Student: The target is a bacterial 6-carboxy-5,6,7,8-tetrahydropterin synthase: MVRLTRAIEFSSSLRYFRPELPEAENARLFGPCVRTHGHNYRLEVTLRGEPDPVTGMVLDLKDLKVVLEREVEARFDHRDLVLDTPYFEKQVPTPENFALLLHRLVAAALPKGLLERTRLYQDADTFVDVVDPERS

The starting binder is an antibody Fv: VH: QITLKESGPTLVKPTQTLTLTCTFSGFSISTALLRVSWIRQPPGKALEWLALIFSSGAVGNNPSLKSRLTVTKDTSKNQVVLTMTNMDPVDTATYYCAREYRFIPGDYWGQGTLVTVSS VL: DIQMTQSPSSLSTSVGDRVTITCRASQGIYAILAWYQQKPGKAPKLLIYEAVYLRSGVASRFSGSGSGTDFTFTISSLQPEDVATYFCQQNIDKPWTFGQGTKLEIK

Computed backbone of the complex, before any changes:
Amino acid sequence: MVRLTRAIEFSSSLRYFRPELPEAENARLFGPCVRTHGHNYRLEVTLRGEPDPVTGMVLDLKDLKVVLEREVEARFDHRDLVLDTPYFEKQVPTPENFALLLHRLVAAALPKGLLERTRLYQDADTFVDVVDPERS
Amino acid sequence: QITLKESGPTLVKPTQTLTLTCTFSGFSISTALLRVSWIRQPPGKALEWLALIFSSGAVGNNPSLKSRLTVTKDTSKNQVVLTMTNMDPVDTATYYCAREYRFIPGDYWGQGTLVTVSS
Amino acid sequence: DIQMTQSPSSLSTSVGDRVTITCRASQGIYAILAWYQQKPGKAPKLLIYEAVYLRSGVASRFSGSGSGTDFTFTISSLQPEDVATYFCQQNIDKPWTFGQGTKLEIK
């Protein structure tokens, strides 16, 4: 069993706002995050598998890099998560919610069972891990 | 020009194994981020996704059919092959192959082949 | 499995009319939904992906909206060549699943 991790970095703007709530309630719930701000995100993706007998690879790292660029960077880099993408209409883009979305997007682009974990950093000190609910 | 074409038998007897081939022109099935799906449509009914194969050769199957399905690829012939065992009259459908590229599903489809399973 | 349910199952209307078709997912799919057009005897044709993005070469009268579980497909002004069956598809959780379709006809 081998674990393989590759990372990608991207930058996005966002705010925390629920349009169905009064302005005062949004301010109470989200404080300064109700205003537009940004993060330099880092996403680490960990795969789990056995090296192929012929190639010696769990997955070609060049292919994994391309998956991350196309599924993550192309969607989110230099974009406002709320204004420029359709994914946060029903939920605020907290690191927890964003990490859950990113995990599902990356999992859909990979063979089943290969993705073990995604780890999203919104700064150097803060990260969220999403793990595959399967134990294998 | 990108094209996909399904080929194989149009009539199969119950219990027999169906083998369908999807032949690709205008792109390589080894292209990164490329996936090929097999999808069927019974006459007058909804589309049903059967399986996909990644450019790596890894396969995802519809769980309801996975014991019956094998999907392989032959990069030298630029082909993807579906094998479906123990055919039954309920499996009568038009079978399609379709390309998925990056996060865009079904951007090119073959024209489909009707497979009739007669008892 | 995520079930996709469309409404209405059929629709008959006039050239120039606005057409609206809805699709509901049994679970949240964010915006990972596509809309296809299928004419009799032909393969499906992708019109919209990621709920809202119009495929290159598709007429601007087609549009999509929605997120989460509830999605809408709109033809702003129906044309004769738009007679077809329309259906949605989710592609975030395997198996990919399709709506049952909406048959669109002209009066």

Where does it sit?

Tutor: Across helices and neighboring loops that mix nonpolar and charged side chains. Every structure and binding effect here is computed, not measured. H: and L: mark the binder's heavy and light chains, each numbered sequentially; target residues have no prefix.

Student: What about aspartate in place of H:Phe103? That CDR-H3 residue lies against Glu71 and Arg75, with a backbone hydrogen bond to Glu71.

Tutor: A large predicted loss, with no reliable pose. Aspartate probably cannot replace the ring's packing, and Glu71 may repel it.

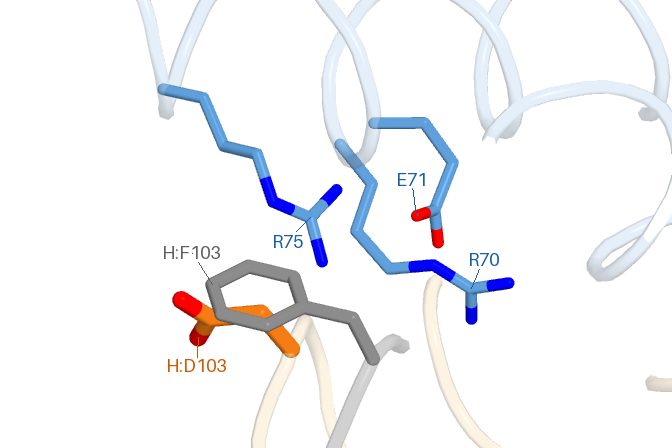
Aspartate in place of H:Phe103 near Arg70, Glu71 and Arg75, with the old side chain gray, the new orange and target residues blue. In every panel, a dashed line is a polar contact in that particular model; a bond that most other predictions lack is treated as absent in the text.

Student: And methionine in place of L:Tyr53 with tryptophan in place of L:Asn91? The tyrosine grazes Asp84 and Pro86, the asparagine Ala108.

Tutor: This variant is predicted to bind much more weakly. Its placement is uncertain, and the pair alone cannot tell us which substitution matters.

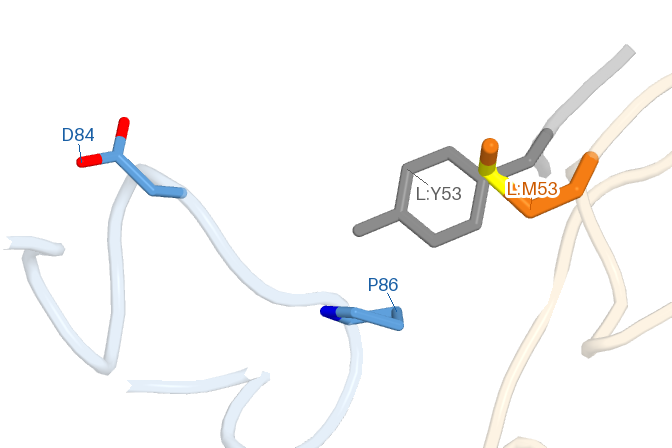
Methionine in place of L:Tyr53, near Asp84 and Pro86.

Student: In CDR-L1, L:Ala31 rests on Pro86 and Tyr87. What does valine do in its place?

Tutor: It is expected to reduce affinity. Valine keeps both contacts, but framework L:Ser67 loses its hydrogen bond to Glu89. The added bulk may nudge the light chain.

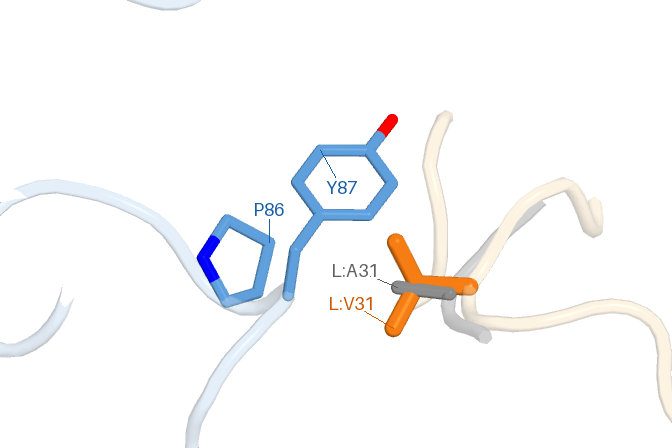
Valine in place of L:Ala31, beside Pro86 and Tyr87.

Student: What about aspartate in place of H:Gly60, a CDR-H2 residue with no consistent target contact?

Tutor: That is predicted to boost binding greatly, and the variant becomes the parent for subsequent comparisons. Aspartate meets Pro111 and Lys112 and hydrogen-bonds to the Lys112 backbone, while L:Trp96 settles against Ala108. It probably anchors a loop that glycine cannot reach, with a charge suited to the nearby lysine.

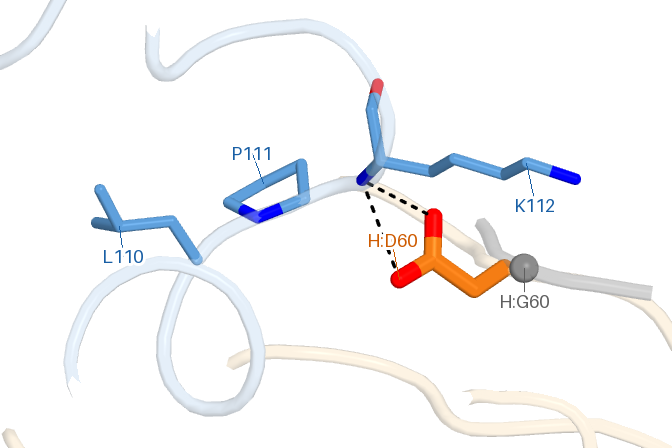
Aspartate in place of H:Gly60, with Leu110, Pro111 and Lys112.

Student: And tyrosine in place of H:Phe103, which leans on Glu71 and Arg75?

Tutor: The prediction is essentially unchanged, so phenylalanine stays. Tyrosine keeps the Arg75 packing, though not that on Glu71, suggesting that either aromatic ring serves.

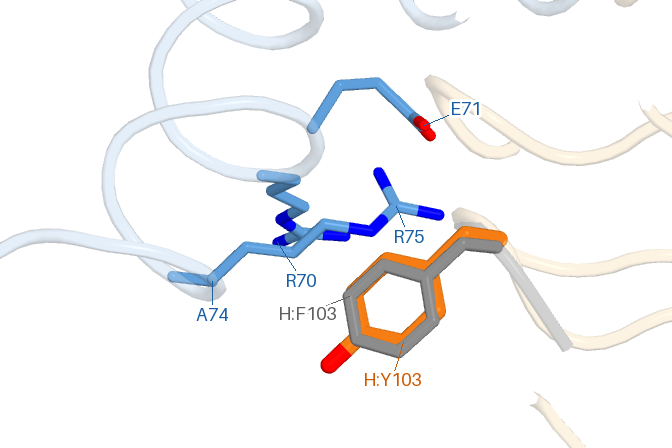
Tyrosine in place of H:Phe103, near Glu71, Ala74 and Arg75.

Student: In CDR-H1, H:Leu33 touches Val66, Val67 and Arg70. Suppose alanine takes its place?

Tutor: Alanine comes out ahead in the prediction and is carried forward. It touches only Val67, but H:Arg35 gains a salt bridge to Glu71. A smaller side chain may let the loop sit better against this helix.

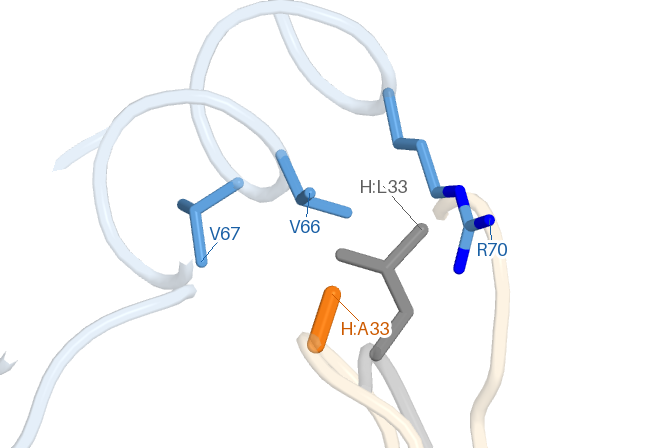
Alanine in place of H:Leu33, beside Val66, Val67 and Arg70.

Student: What of glycine in place of H:Ala33 with arginine in place of L:Trp96? The alanine contacts Val67, and the CDR-L3 tryptophan Ala108.

Tutor: Together they are predicted to diminish binding sharply. No dependable pose emerges, so contacts cannot explain why.

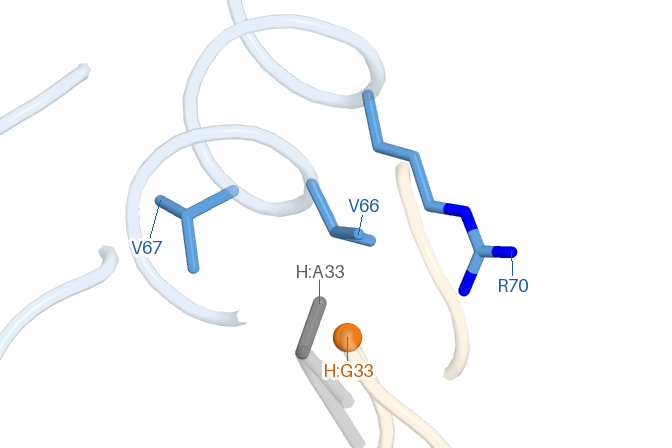
Glycine in place of H:Ala33, overlaid on the parent's pose near Val66, Val67 and Arg70.

Student: Consider alanine in place of H:Asp60 with isoleucine in place of L:Tyr30. The aspartate holds Pro111 and Lys112; the tyrosine meets Gln91, Leu101 and Arg104.

Tutor: The variant comes out far behind in the prediction. Alanine makes no lasting contact, and isoleucine touches Tyr87 and Leu101. H:Ala33 leaves Val67, H:Phe54 leaves Pro111, and H:Arg35 loses its salt bridge and approaches the similarly charged Arg70. Removing the aspartate anchor plausibly contributes, but either substitution could be responsible.

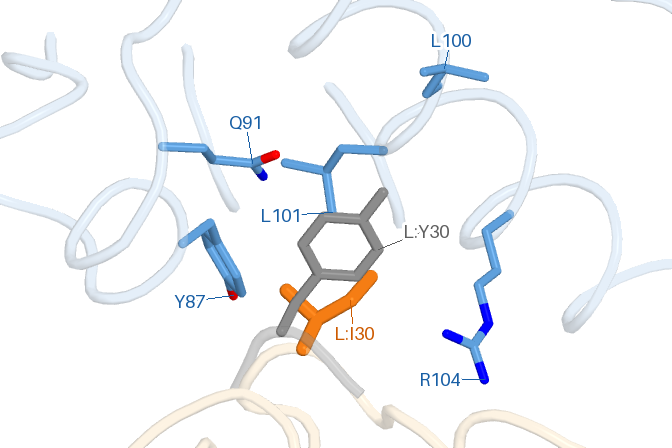
Isoleucine in place of L:Tyr30, among Tyr87, Gln91, Leu101 and Arg104.

Student: How about isoleucine in place of L:Val52, which sits on Pro86 from CDR-L2?

Tutor: Predicted binding holds steady, and the parent stays. Isoleucine touches the same proline, so its extra carbon apparently adds little.

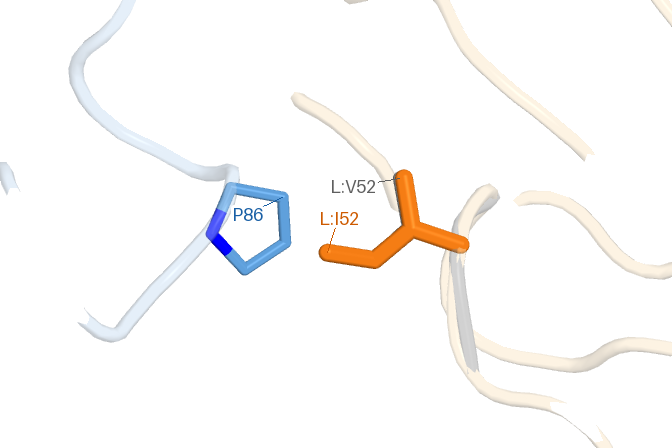
Isoleucine in place of L:Val52, beside Pro86.

Student: And glycine in place of H:Arg102 with threonine in place of L:Ile32? The arginine presses against Arg70, another positive charge; the isoleucine contacts Tyr87 and Leu105.

Tutor: The pair is expected to enhance affinity, and both enter the parent. Glycine only brushes Arg70 and Glu71, while threonine keeps Tyr87. L:Tyr30 also reaches Tyr87, and L:Ser67 gains a backbone hydrogen bond with Lys90. Some contacts disappear, including the salt bridge from L:Asp93 to Arg104. Relief of charge repulsion may outweigh that, though neither substitution is seen alone.

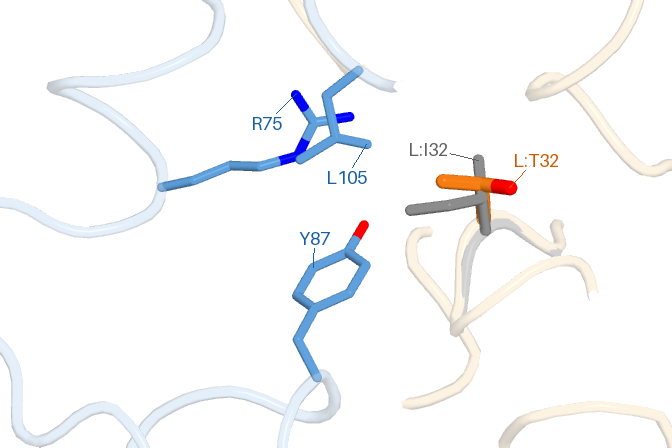
Threonine in place of L:Ile32, with Arg75, Tyr87 and Leu105.

Student: With H:Gly102 just skimming Arg70 and Glu71, what does serine do in its place?

Tutor: It comes out level in the prediction, so glycine remains. Serine lies against Arg70 and hydrogen-bonds to its backbone, but H:Ala33 loses a contact that it makes with Val66 in this parent. These changes may cancel.

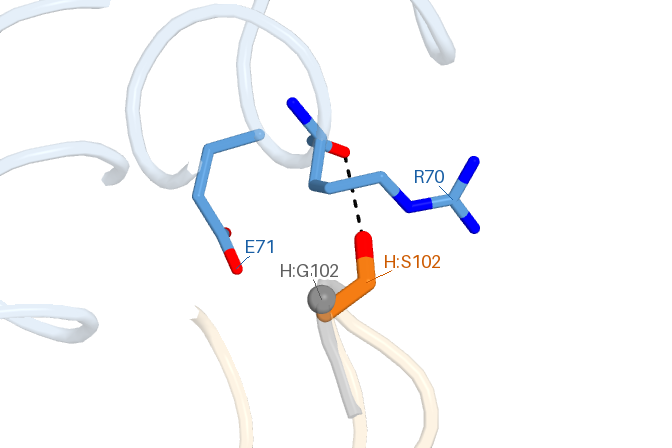
Serine in place of H:Gly102, near Arg70 and Glu71.

Student: Next door, H:Tyr101 rests against Arg70. What about phenylalanine in its place?

Tutor: Expected affinity is about the same, and tyrosine is kept. Phenylalanine also meets Arg70, so the hydroxyl seems dispensable here.

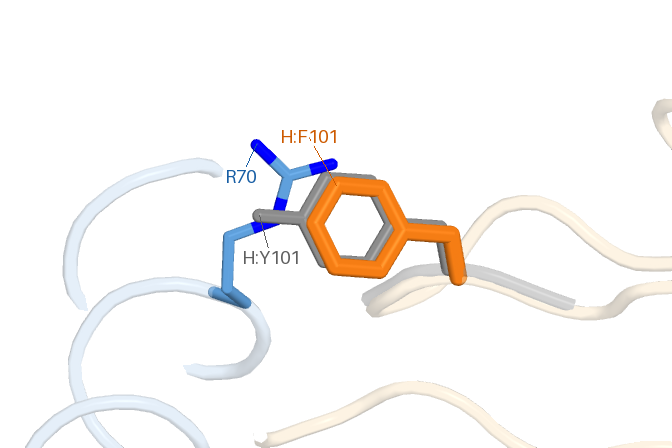
Phenylalanine in place of H:Tyr101, beside Arg70.

Student: And leucine in place of L:Ala31, against Pro86 and Tyr87?

Tutor: A predicted loss. Leucine retains those neighbors and L:Ser67 gains a hydrogen bond to Lys90, but L:Thr32 and L:Glu50 no longer pack against Tyr87, and L:Tyr53 loses its hydrogen bond to the Asp84 backbone. As with valine, extra bulk seems to displace surrounding contacts.

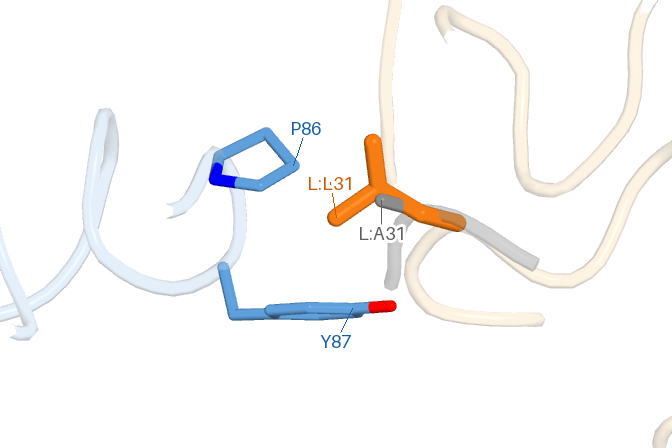
Leucine in place of L:Ala31, beside Pro86 and Tyr87.

Student: What about histidine in place of L:Tyr53, which makes that bond to Asp84 and lies on Pro86?

Tutor: No appreciable change is predicted, and the parent stands. Histidine only grazes Pro86, suggesting that the tyrosine's contacts contribute little.

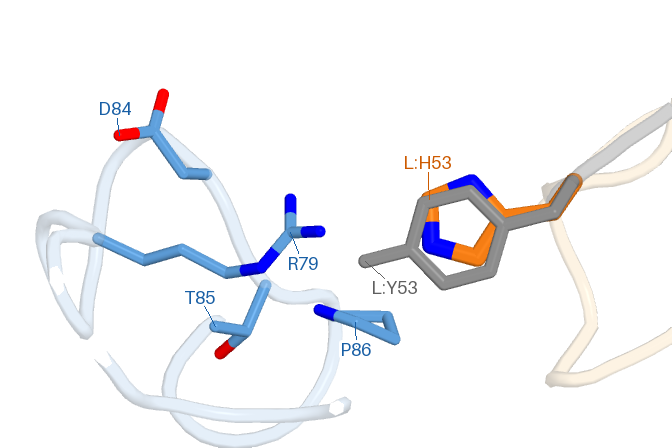
Histidine in place of L:Tyr53, near Arg79, Asp84 and Pro86.

Student: H:Ala33 now touches Val66, Val67 and Arg70. How does glycine fare in its place, with nothing else changed?

Tutor: It is predicted to bind about as tightly, so alanine stays. Glycine has only glancing contact with Asp63 and Val66, while H:Ser55 gains a hydrogen bond to Asp63, perhaps compensating. This points to arginine in place of L:Trp96 as the likelier cause of that earlier pair's loss, although the parent has since changed.

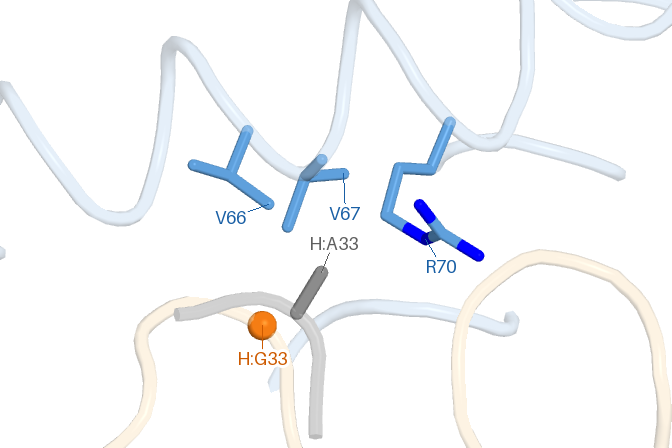
Glycine in place of H:Ala33, beside Val66, Val67 and Arg70.

Student: And methionine alone in place of L:Tyr53, the partner of Asp84 and Pro86?

Tutor: The prediction is again level, and tyrosine remains. Methionine makes no persistent contact, so this position appears tolerant. By inference, tryptophan in place of L:Asn91 probably accounts for their joint loss, perhaps through crowding, though that pair has a different parent.

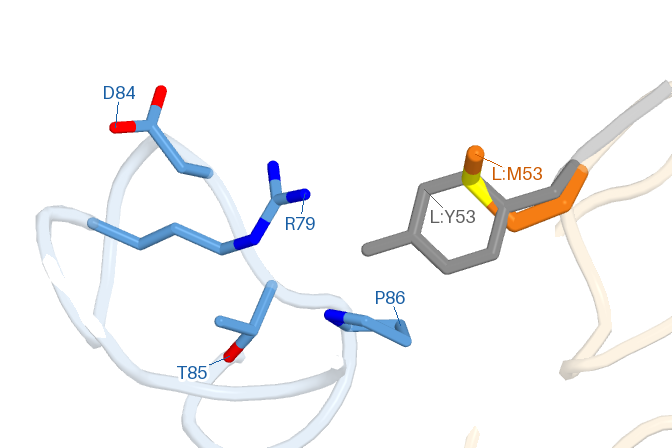
Methionine in place of L:Tyr53, near Arg79, Asp84 and Pro86.

Student: Which design ranks highest overall?

Tutor: The one carrying H:Ala33, H:Asp60, H:Gly102 and L:Thr32, which has a confidently modelled interface and is predicted to bind far more tightly than the start.

Its sequence is: VH: QITLKESGPTLVKPTQTLTLTCTFSGFSISTAALRVSWIRQPPGKALEWLALIFSSGAVDNNPSLKSRLTVTKDTSKNQVVLTMTNMDPVDTATYYCAREYGFIPGDYWGQGTLVTVSS VL: DIQMTQSPSSLSTSVGDRVTITCRASQGIYATLAWYQQKPGKAPKLLIYEAVYLRSGVASRFSGSGSGTDFTFTISSLQPEDVATYFCQQNIDKPWTFGQGTKLEIK

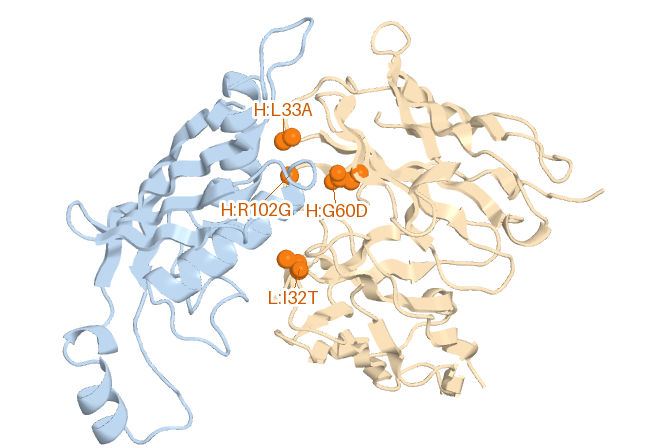
The whole final complex, with the target pale blue, the binder pale orange and side chains that differ from the start as orange spheres.

Student: So what does this target want from a binder?

Tutor: On the heavy chain, the predictions favor aspartate at H:60 to engage Pro111 and Lys112, and an aromatic ring at H:103 against Arg75. They prefer a small residue at H:33, with H:Arg35 pairing with Glu71. Glycine or serine suits H:102 beside Arg70, though the predicted gain from removing arginine comes jointly with threonine at L:32.

On the light chain, they favor alanine at L:31 against Pro86 and Tyr87. The best model also keeps L:Tyr30 on Leu101 and Arg104, L:Glu50 paired with Arg75, and L:Trp96 on Ala108. Positions L:52, L:53 and H:101 tolerate the alternatives considered.

The predictions argue against aspartate at H:103 and bulk at L:31. Less directly, they disfavor tryptophan at L:91, arginine at L:96 and positive charge next to Arg70.